Mutating an antibody Fv against a TIGR02450 family Trp-rich protein

The target was a TIGR02450 family Trp-rich protein from Gammaproteobacteria, possibly a single domain of it: MNQINPKKLLNSKWTAVNPVKKELHFMVTDLLLNEDNEVGECTLEAIMTRRSKVINWQDLKNSAHWLQGWK

The starting Fv, numbered sequentially along each of its VH and VL chains, was: VH: QVQLQESGPGLVKPSETLSLTCTVSGGSIDPNKYVWGWIRQPPGKGLEWIGSILNGRYTLYNPSLKSRVTISVDTSKNQFSLKMNSMTAADTAVYYCARYLIENDTEPNKGPILAIEYWGQGTLVTVSS VL: QSALTQPPSVSGAPGQRVAISCTGSSADPERYASVHWYQQLPRTAPKLLIYGNIKRPSGVPDRFSGSQSGTSASLVITGLQPEDEADYFCQSFDRSLEADVFGTGTKVTVL

A model of the two together, with the target as the first chain:
């Protein structure tokens, strides 16, 4: 499990363990708050393609899918 | 300071393959830290992006050139390269290698900033019989 | 595929203000990433002048500024000086093409 401080999530750098479609390195570019004013979702944007997706921020905890940093 | 220097032939015959190398000095090619690219400029004309590479493996190419372009990295030589097949007179240009900076843009709809921070001095490639 | 559109030339006397537009071919504001500007002096390589729409690298005078609105961006030069005579290119990333695209270029002439 990746250890994540949601206060440092914005601008954090991530590497896909199983990259698809030239999308290896990502950056968190936005945070979306839930009803309790806590981080619920975040936007991951691929560095090369600039394609973005909205994920539940806790998905980044899964080290089978995500490495912290650009590795 | 990081410096980029293009090297390769100045003259290429039609239908042949251009092979250019960019040598990086004053810094290293870290495959995970920077994006590296090739840009060209026909004499008296504007700039045309050829392609970029990340991690020595992940490339994007100009769609109009994609079928005949390959960019690769040799970290052991601190170099990256351009190969372009099937050259024609229309490919006569000054060829620049480049290193991008990568920053986070705080505006939600703009994404990461990838701007060309360092340019090589350029090398003229003429395609002529 | 289309380049970003710039006027072919602009001119001004020393001390004046000139502006260069950079316009995308699509009305979709989400199509293009941030805009960067390069100055190319005669017979030299381009040099980064403005990036991320508005940011100036170290060593670029503050008389150069950038802005962006919708699918259009602008480079403004105030206090125009003779050494500003050059070609200027904008550049962005086209998300639909997955490609860097340059503007058509603008020659700035100092009268």
């Amino acid at each position: 499990m990746n250890q994540i401080n949601p206060k440092k999530l914005l601008n954090s750098k991530w590497t896909a363990v199983n990259p698809v479609k030239k999308e290896l390195h990502f950056m968190v570019t936005d945070l979306l708050l839930n009803e309790d004013n806590e981080v619920g979702e975040c936007t991951l944007e691929a560095i090369m393609t600039r394609r973005s997706k909205v994920i539940n921020w806790q998905d980044l905890k899964n080290s089978a899918h995500w490495l912290q940093g650009w590795k | 300071q990081v410096q980029l220097q293009e090297s390769g032939p100045g003259l290429v015959k039609p239908s042949e393959t251009l092979s250019l190398t960019c040598t990086v000095s004053g810094g290293s090619i870290d495959p995970n830290k920077y994006v590296w690219g090739w840009i060209r400029q026909p004499p008296g004309k504007g700039l045309e992006w050829i392609g970029s590479i990340l991690n020595g493996r992940y490339t994007l190419y100009n769609p109009s050139l994609k079928s005949r372009v390959t960019i690769s990295v040799d970290t052991s030589k601190n170099q990256f390269s351009l190969k372009m097949n099937s050259m024609t007179a229309a490919d006569t240009a000054v060829y620049y290698c480049a290193r991008y900076l990568i920053e986070n843009d705080t505006e939600p709809n703009k994404g990461p900033i990838l701007a060309i921070e360092y340019w090589g001095q350029g090398t003229l490639v003429t395609v002529s019989s | 595929q289309s380049a970003l559109t710039q006027p072919p030339s602009v001119s001004g006397a020393p001390g004046q203000r000139v502006a260069i537009s950079c316009t995308g071919s699509s009305a979709d504001p989400e199509r293009y990433a941030s805009v960067h500007w390069y100055q190319q002096l005669p017979r030299t390589a381009p040099k980064l002048l403005i990036y991320g729409n508005i940011k100036r690298p170290s060593g670029v005078p503050d008389r150069f500024s950038g802005s962006q609105s919708g699918t259009s961006a602008s480079l403004v030069i105030t206090g125009l000086q003779p050494e500003d005579e050059a070609d200027y290119f904008c550049q962005s990333f086209d998300r639909s093409l997955e490609a860097d695209v340059f503007g058509t270029g603008t020659k700035v002439t100092v009268l």

All structures and binding effects described here were predicted by computation, and none were measured.

The first variant, VH L114E in CDR-H3, scored below the starting design. The leucine had rested against the target's I47 and R50, and the glutamate kept both contacts while adding a salt bridge to R50. Elsewhere, however, VL R95 lost its salt bridge to target E45, and VL E98 lost contact with target T49. The new ion pair probably did not repay those losses and the cost of placing a charge beside an isoleucine.

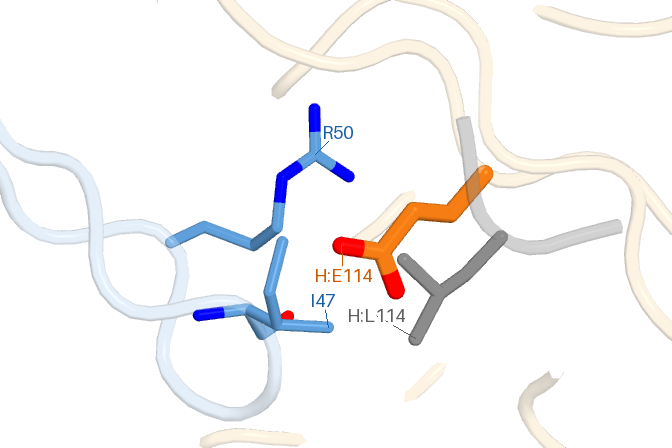
VH L114E beside I47 and R50, with the old side chain in gray, the new one in orange and the target's residues in blue. Dashes in these pictures mark polar contacts in a single prediction; the description keeps to bonds found in a majority of the models.

VH N55A, in CDR-H2, scored above the starting design and became the current lead. The asparagine had touched target L24, whereas the alanine lay against H25. Nearby, VH L54 gained contacts with the target's I47 and W70, and VH R57 formed a hydrogen bond to the backbone of K71. VH N32 let go of target K71, and VH N104 stopped packing against target N11 and M27. The smaller side chain may have let CDR-H2 settle more snugly, so that much of the benefit came through its neighbors.

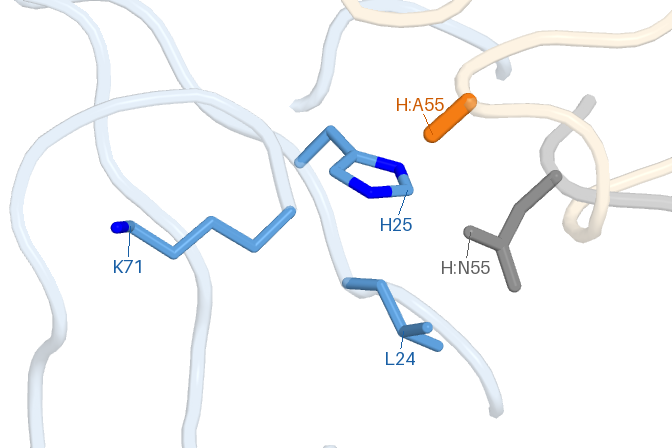
VH N55A, shown with the target's L24, H25 and K71.

VH L60H, also in CDR-H2, scored below the current lead. Like the leucine, the histidine packed against target M48, and it added a hydrogen bond to that residue's backbone. VH N104 recovered its packing on target N11 and M27, but VH A55 came away from H25. Perhaps the rigid ring fitted less comfortably beside the methionine and disturbed the loop.

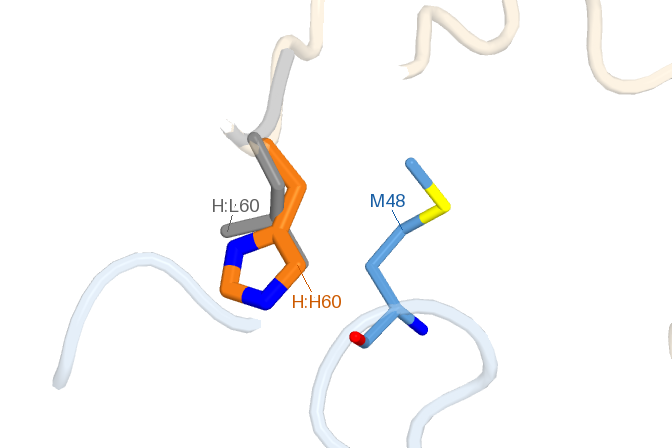
VH L60H next to target M48.

On the light chain, VL F93D in CDR-L3 scored far below the lead. The phenylalanine had lain against the target's T49 and R50. The aspartate made no lasting contact with the target, and the Fv adopted a different pose. An acid near an arginine might look attractive, but this short, charged side chain could not supply the broad nonpolar surface of a ring, which apparently helped hold the pose.

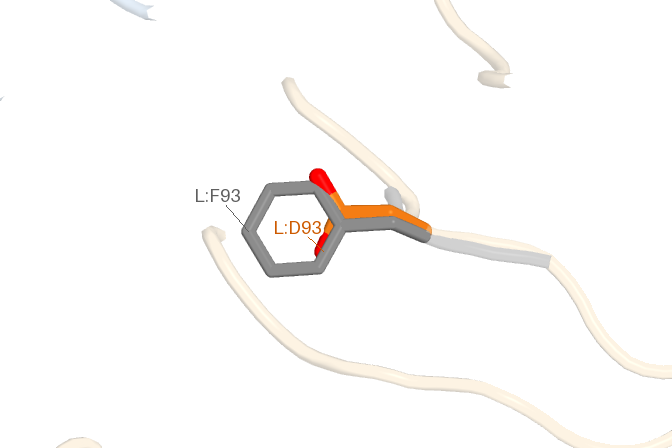
VL F93D, with the old binder laid onto the new pose and no target residue near enough to be drawn.

VH N104F, in CDR-H3, also fell far below the lead. The asparagine had touched target T29 and formed hydrogen bonds to N11 and the T29 backbone. The phenylalanine, unable to make those bonds with its side chain, leaned on the target's N11, K13 and M27 instead. VH N32 and VH Y58 picked up contacts, but VH L54 lost target W70, VH A55 lost H25, and VH R57 lost its bond to K71. The likely cost was twofold: a polar anchor was removed, and the bulkier group unsettled CDR-H2.

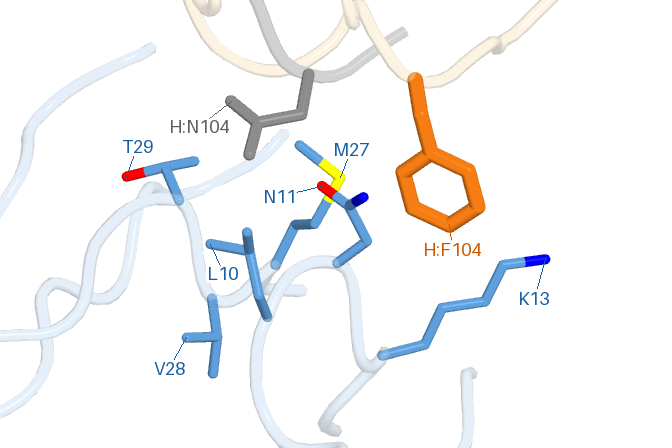
VH N104F among the target's N11, K13, M27 and T29.

With VL R95Y, in CDR-L3, the design again scored far below the lead. The arginine had packed against target R50 and donated a hydrogen bond to its backbone. The tyrosine preserved only the packing. This suggested that the reach and hydrogen-bonding ability of arginine mattered more here than simply covering the surface.

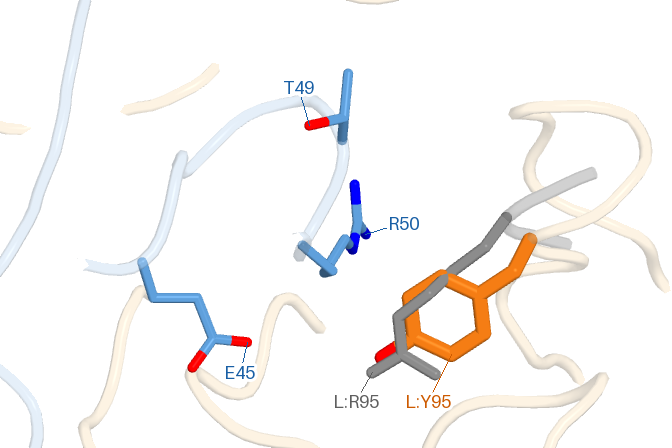
VL R95Y with the target's E45, T49 and R50.

VL F93M scored below the lead. Methionine touched the same target residues as phenylalanine, T49 and R50, so the contacts alone did not explain the drop. A flat, rigid ring may fit against the arginine better than a flexible chain does. The penalty was smaller than with aspartate, consistent with a site that accepted nonpolar bulk but preferred the aromatic ring.

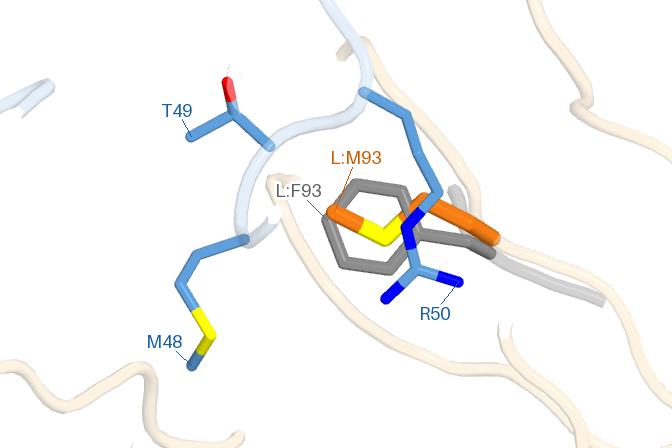
VL F93M against the target's M48, T49 and R50.

Back in CDR-H3, VH P112V scored above the lead and took its place, carrying VH N55A with it. The proline had contacted the target's T29, E45 and I47. The valine gave up T29, kept the other two, reached R50, and made a hydrogen bond to E45 through its own backbone. Proline has no backbone NH to donate, so replacing it plausibly made that bond possible, while the compact valine still suited the neighboring isoleucine.

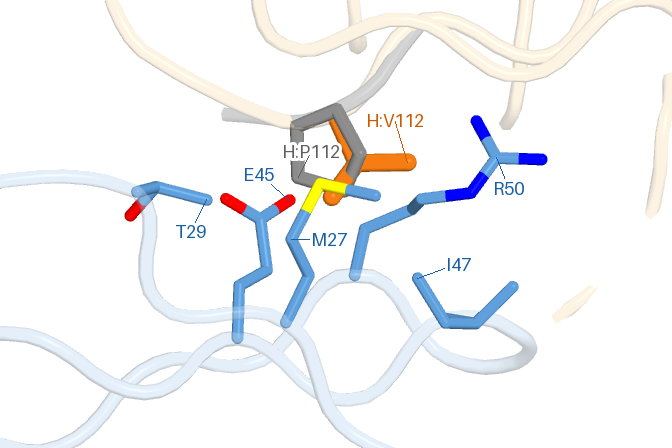
VH P112V near the target's T29, E45, I47 and R50.

VH S52V, in CDR-H2, scored level with the current lead and was not kept. The serine had only grazed target M48, and the valine packed properly against it. VH Y58 also gained target H25, but VH V35 lost M48 and VH A55 lost H25. In effect, the same two target residues changed partners, with no evident net gain.

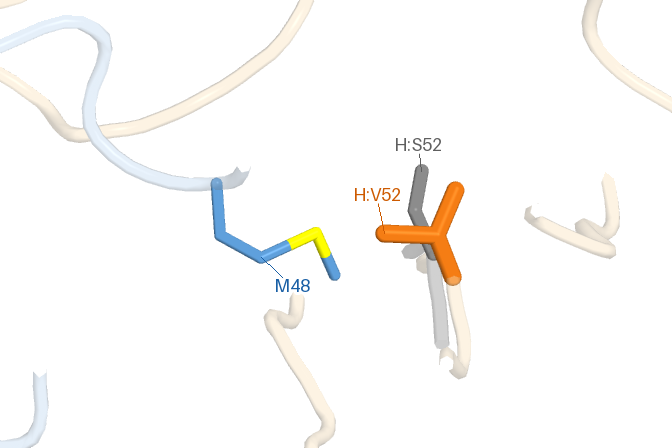
VH S52V beside target M48.

The CDR-H2 mutation VH Y58D scored above the lead and was carried forward with VH N55A/P112V. The tyrosine had touched the target's K22 and M48 and formed a hydrogen bond to the K22 backbone. The aspartate left K22, stayed against M48, and both packed on and hydrogen-bonded to H25. VH R57 gained contact with target L24, while VH V35 and VH L54 lost M48. A carboxylate is a good partner for a histidine NH, and this short-range pairing probably outweighed the loss of the ring.

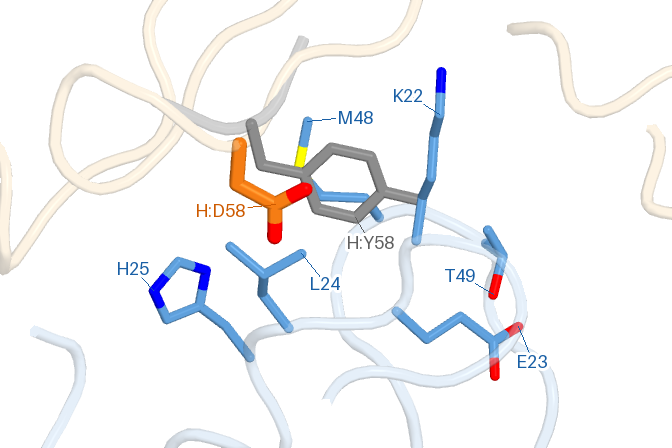
VH Y58D with the target's K22, L24, H25 and M48.

VH L54S, in the same loop, scored below the new lead. The leucine had spanned the target's H25, I47 and W70, whereas the serine touched only M48. VH V35 regained M48 as well, but both VH A55 and VH D58 parted from H25, and the aspartate's hydrogen bond went too. The leucine thus seemed to do two jobs, covering a largely hydrophobic patch and keeping its neighbors in position.

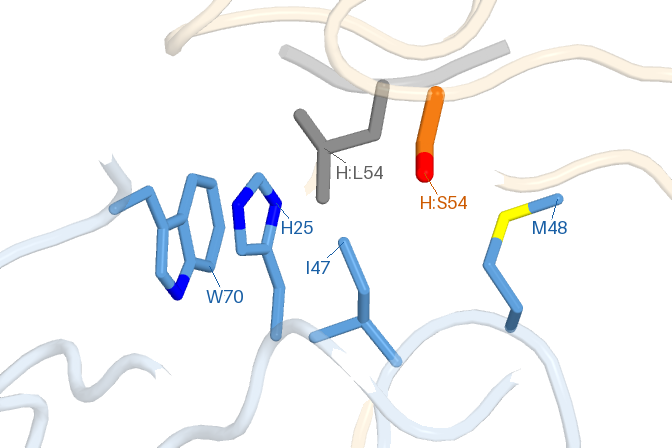
VH L54S among the target's H25, I47, M48 and W70.

For VH R57Y, the score was about the same as the lead's, and the arginine stayed. Both side chains touched target L24, and both residues hydrogen-bonded to the K71 backbone. The tyrosine added packing on H25 and K71 and a hydrogen bond to H25, while contact with target M48 passed from VH D58 to VH L54. The extra contacts brought no clear benefit, and the position evidently did not require a positive charge.

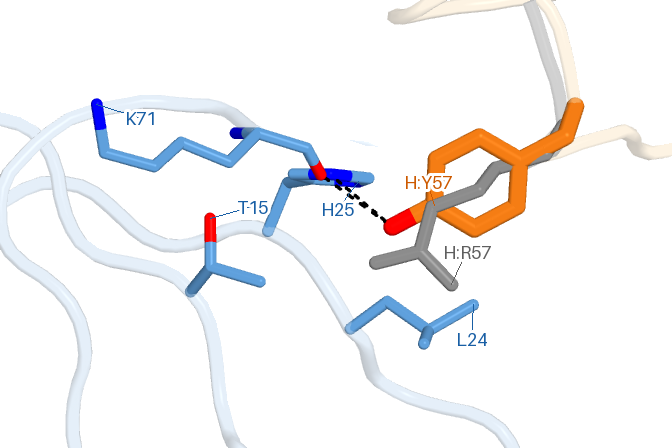
VH R57Y alongside the target's L24, H25 and K71.

VH V112Y scored below the lead. The tyrosine kept the valine's packing on the target's E45, I47 and R50, extended it to T29 and A46, and hydrogen-bonded to R50 and the backbones of A46 and I47. VH N104 and VL E98 each gained a contact too. Yet the backbone bond to E45 disappeared, VH L114 lost target I47, and VL R95 lost its bond to the R50 backbone. The large ring probably made its contacts by displacing more useful ones.

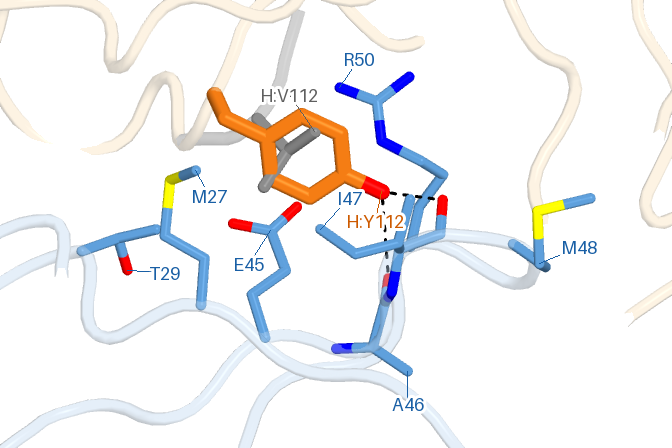
VH V112Y with the target's T29, E45, A46, I47 and R50.

VH L60N left the score essentially unchanged and was not adopted. The asparagine exchanged the leucine's packing on target M48 for a hydrogen bond to its backbone. VH N109 gained target D30 and VL E98 gained T49, while VH L114 lost I47. Histidine had bonded to the same backbone in an earlier lead and scored lower, so that bond offered no advantage in either case. The smaller amide may simply have been easier to accommodate.

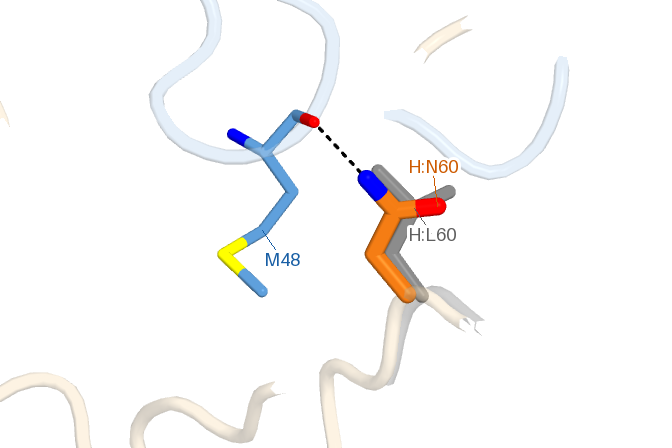
VH L60N next to target M48.

VH T106V, in CDR-H3, scored on a par with the lead, which stayed as it was. The threonine had only brushed target T29, and the valine had no consistent contact with the target. Swapping a hydroxyl for a methyl group apparently mattered little at the rim of the interface.

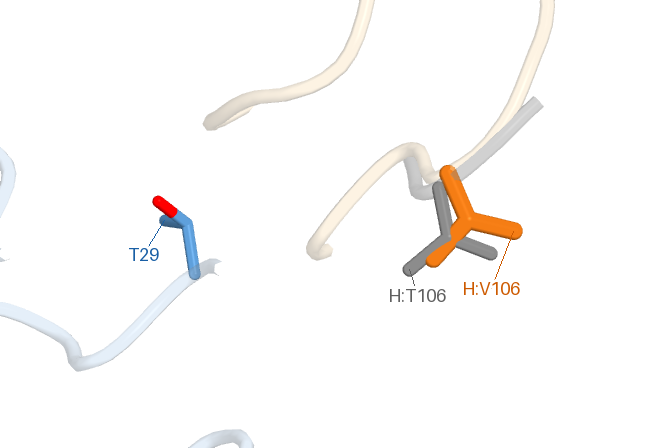
VH T106V near target T29.

VH S52G likewise scored neither clearly above nor below the lead and was set aside. Glycine, like serine, made only marginal contact with target M48. Elsewhere, VH V35 gained M48 and VH I102 gained target I47. With glycine, serine and valine all faring alike, the side chain at this position seemed to contribute little.

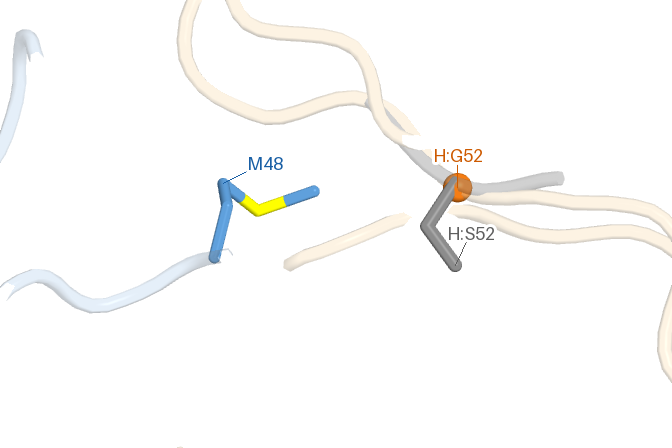
VH S52G beside target M48.

The best design overall was therefore VH N55A/Y58D/P112V with VL unchanged. It scored far above the starting design, and its interface was predicted with confidence. Its sequence was: VH: QVQLQESGPGLVKPSETLSLTCTVSGGSIDPNKYVWGWIRQPPGKGLEWIGSILAGRDTLYNPSLKSRVTISVDTSKNQFSLKMNSMTAADTAVYYCARYLIENDTEPNKGVILAIEYWGQGTLVTVSS VL: QSALTQPPSVSGAPGQRVAISCTGSSADPERYASVHWYQQLPRTAPKLLIYGNIKRPSGVPDRFSGSQSGTSASLVITGLQPEDEADYFCQSFDRSLEADVFGTGTKVTVL

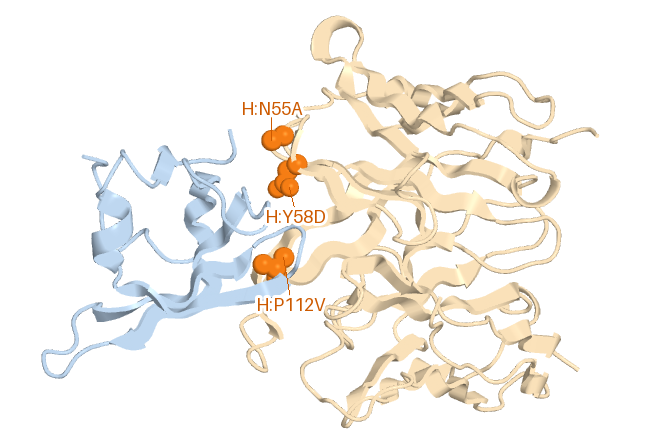
The whole final complex, with the target in pale blue, the binder in pale orange and the side chains that differ from the start as orange spheres.

Taken together, the predictions favored a close fit to three parts of the target. Around its H25, I47 and W70, they favored a hydrophobic leucine at VH 54, a small alanine at VH 55, and an aspartate at VH 58 to bond with the histidine. At its N11 and T29, they favored the compact, hydrogen-bonding asparagine at VH 104. Along the stretch from E45 to R50, they favored valine at VH 112 with its backbone free to bond, leucine at VH 114, an aromatic ring at VL 93, and an arginine at VL 95 reaching the R50 backbone. VH 52, 57 and 106 tolerated the substitutions tried, and VH 60 accepted asparagine but did less well with histidine.

The changes to avoid, by these predictions, were bulky rings at VH 104, VH 112 and VL 95, acids in place of the nonpolar residues that covered target R50, and a small polar residue at VH 54. New contacts, even salt bridges and hydrogen bonds, often failed to improve predicted binding when neighboring residues lost theirs.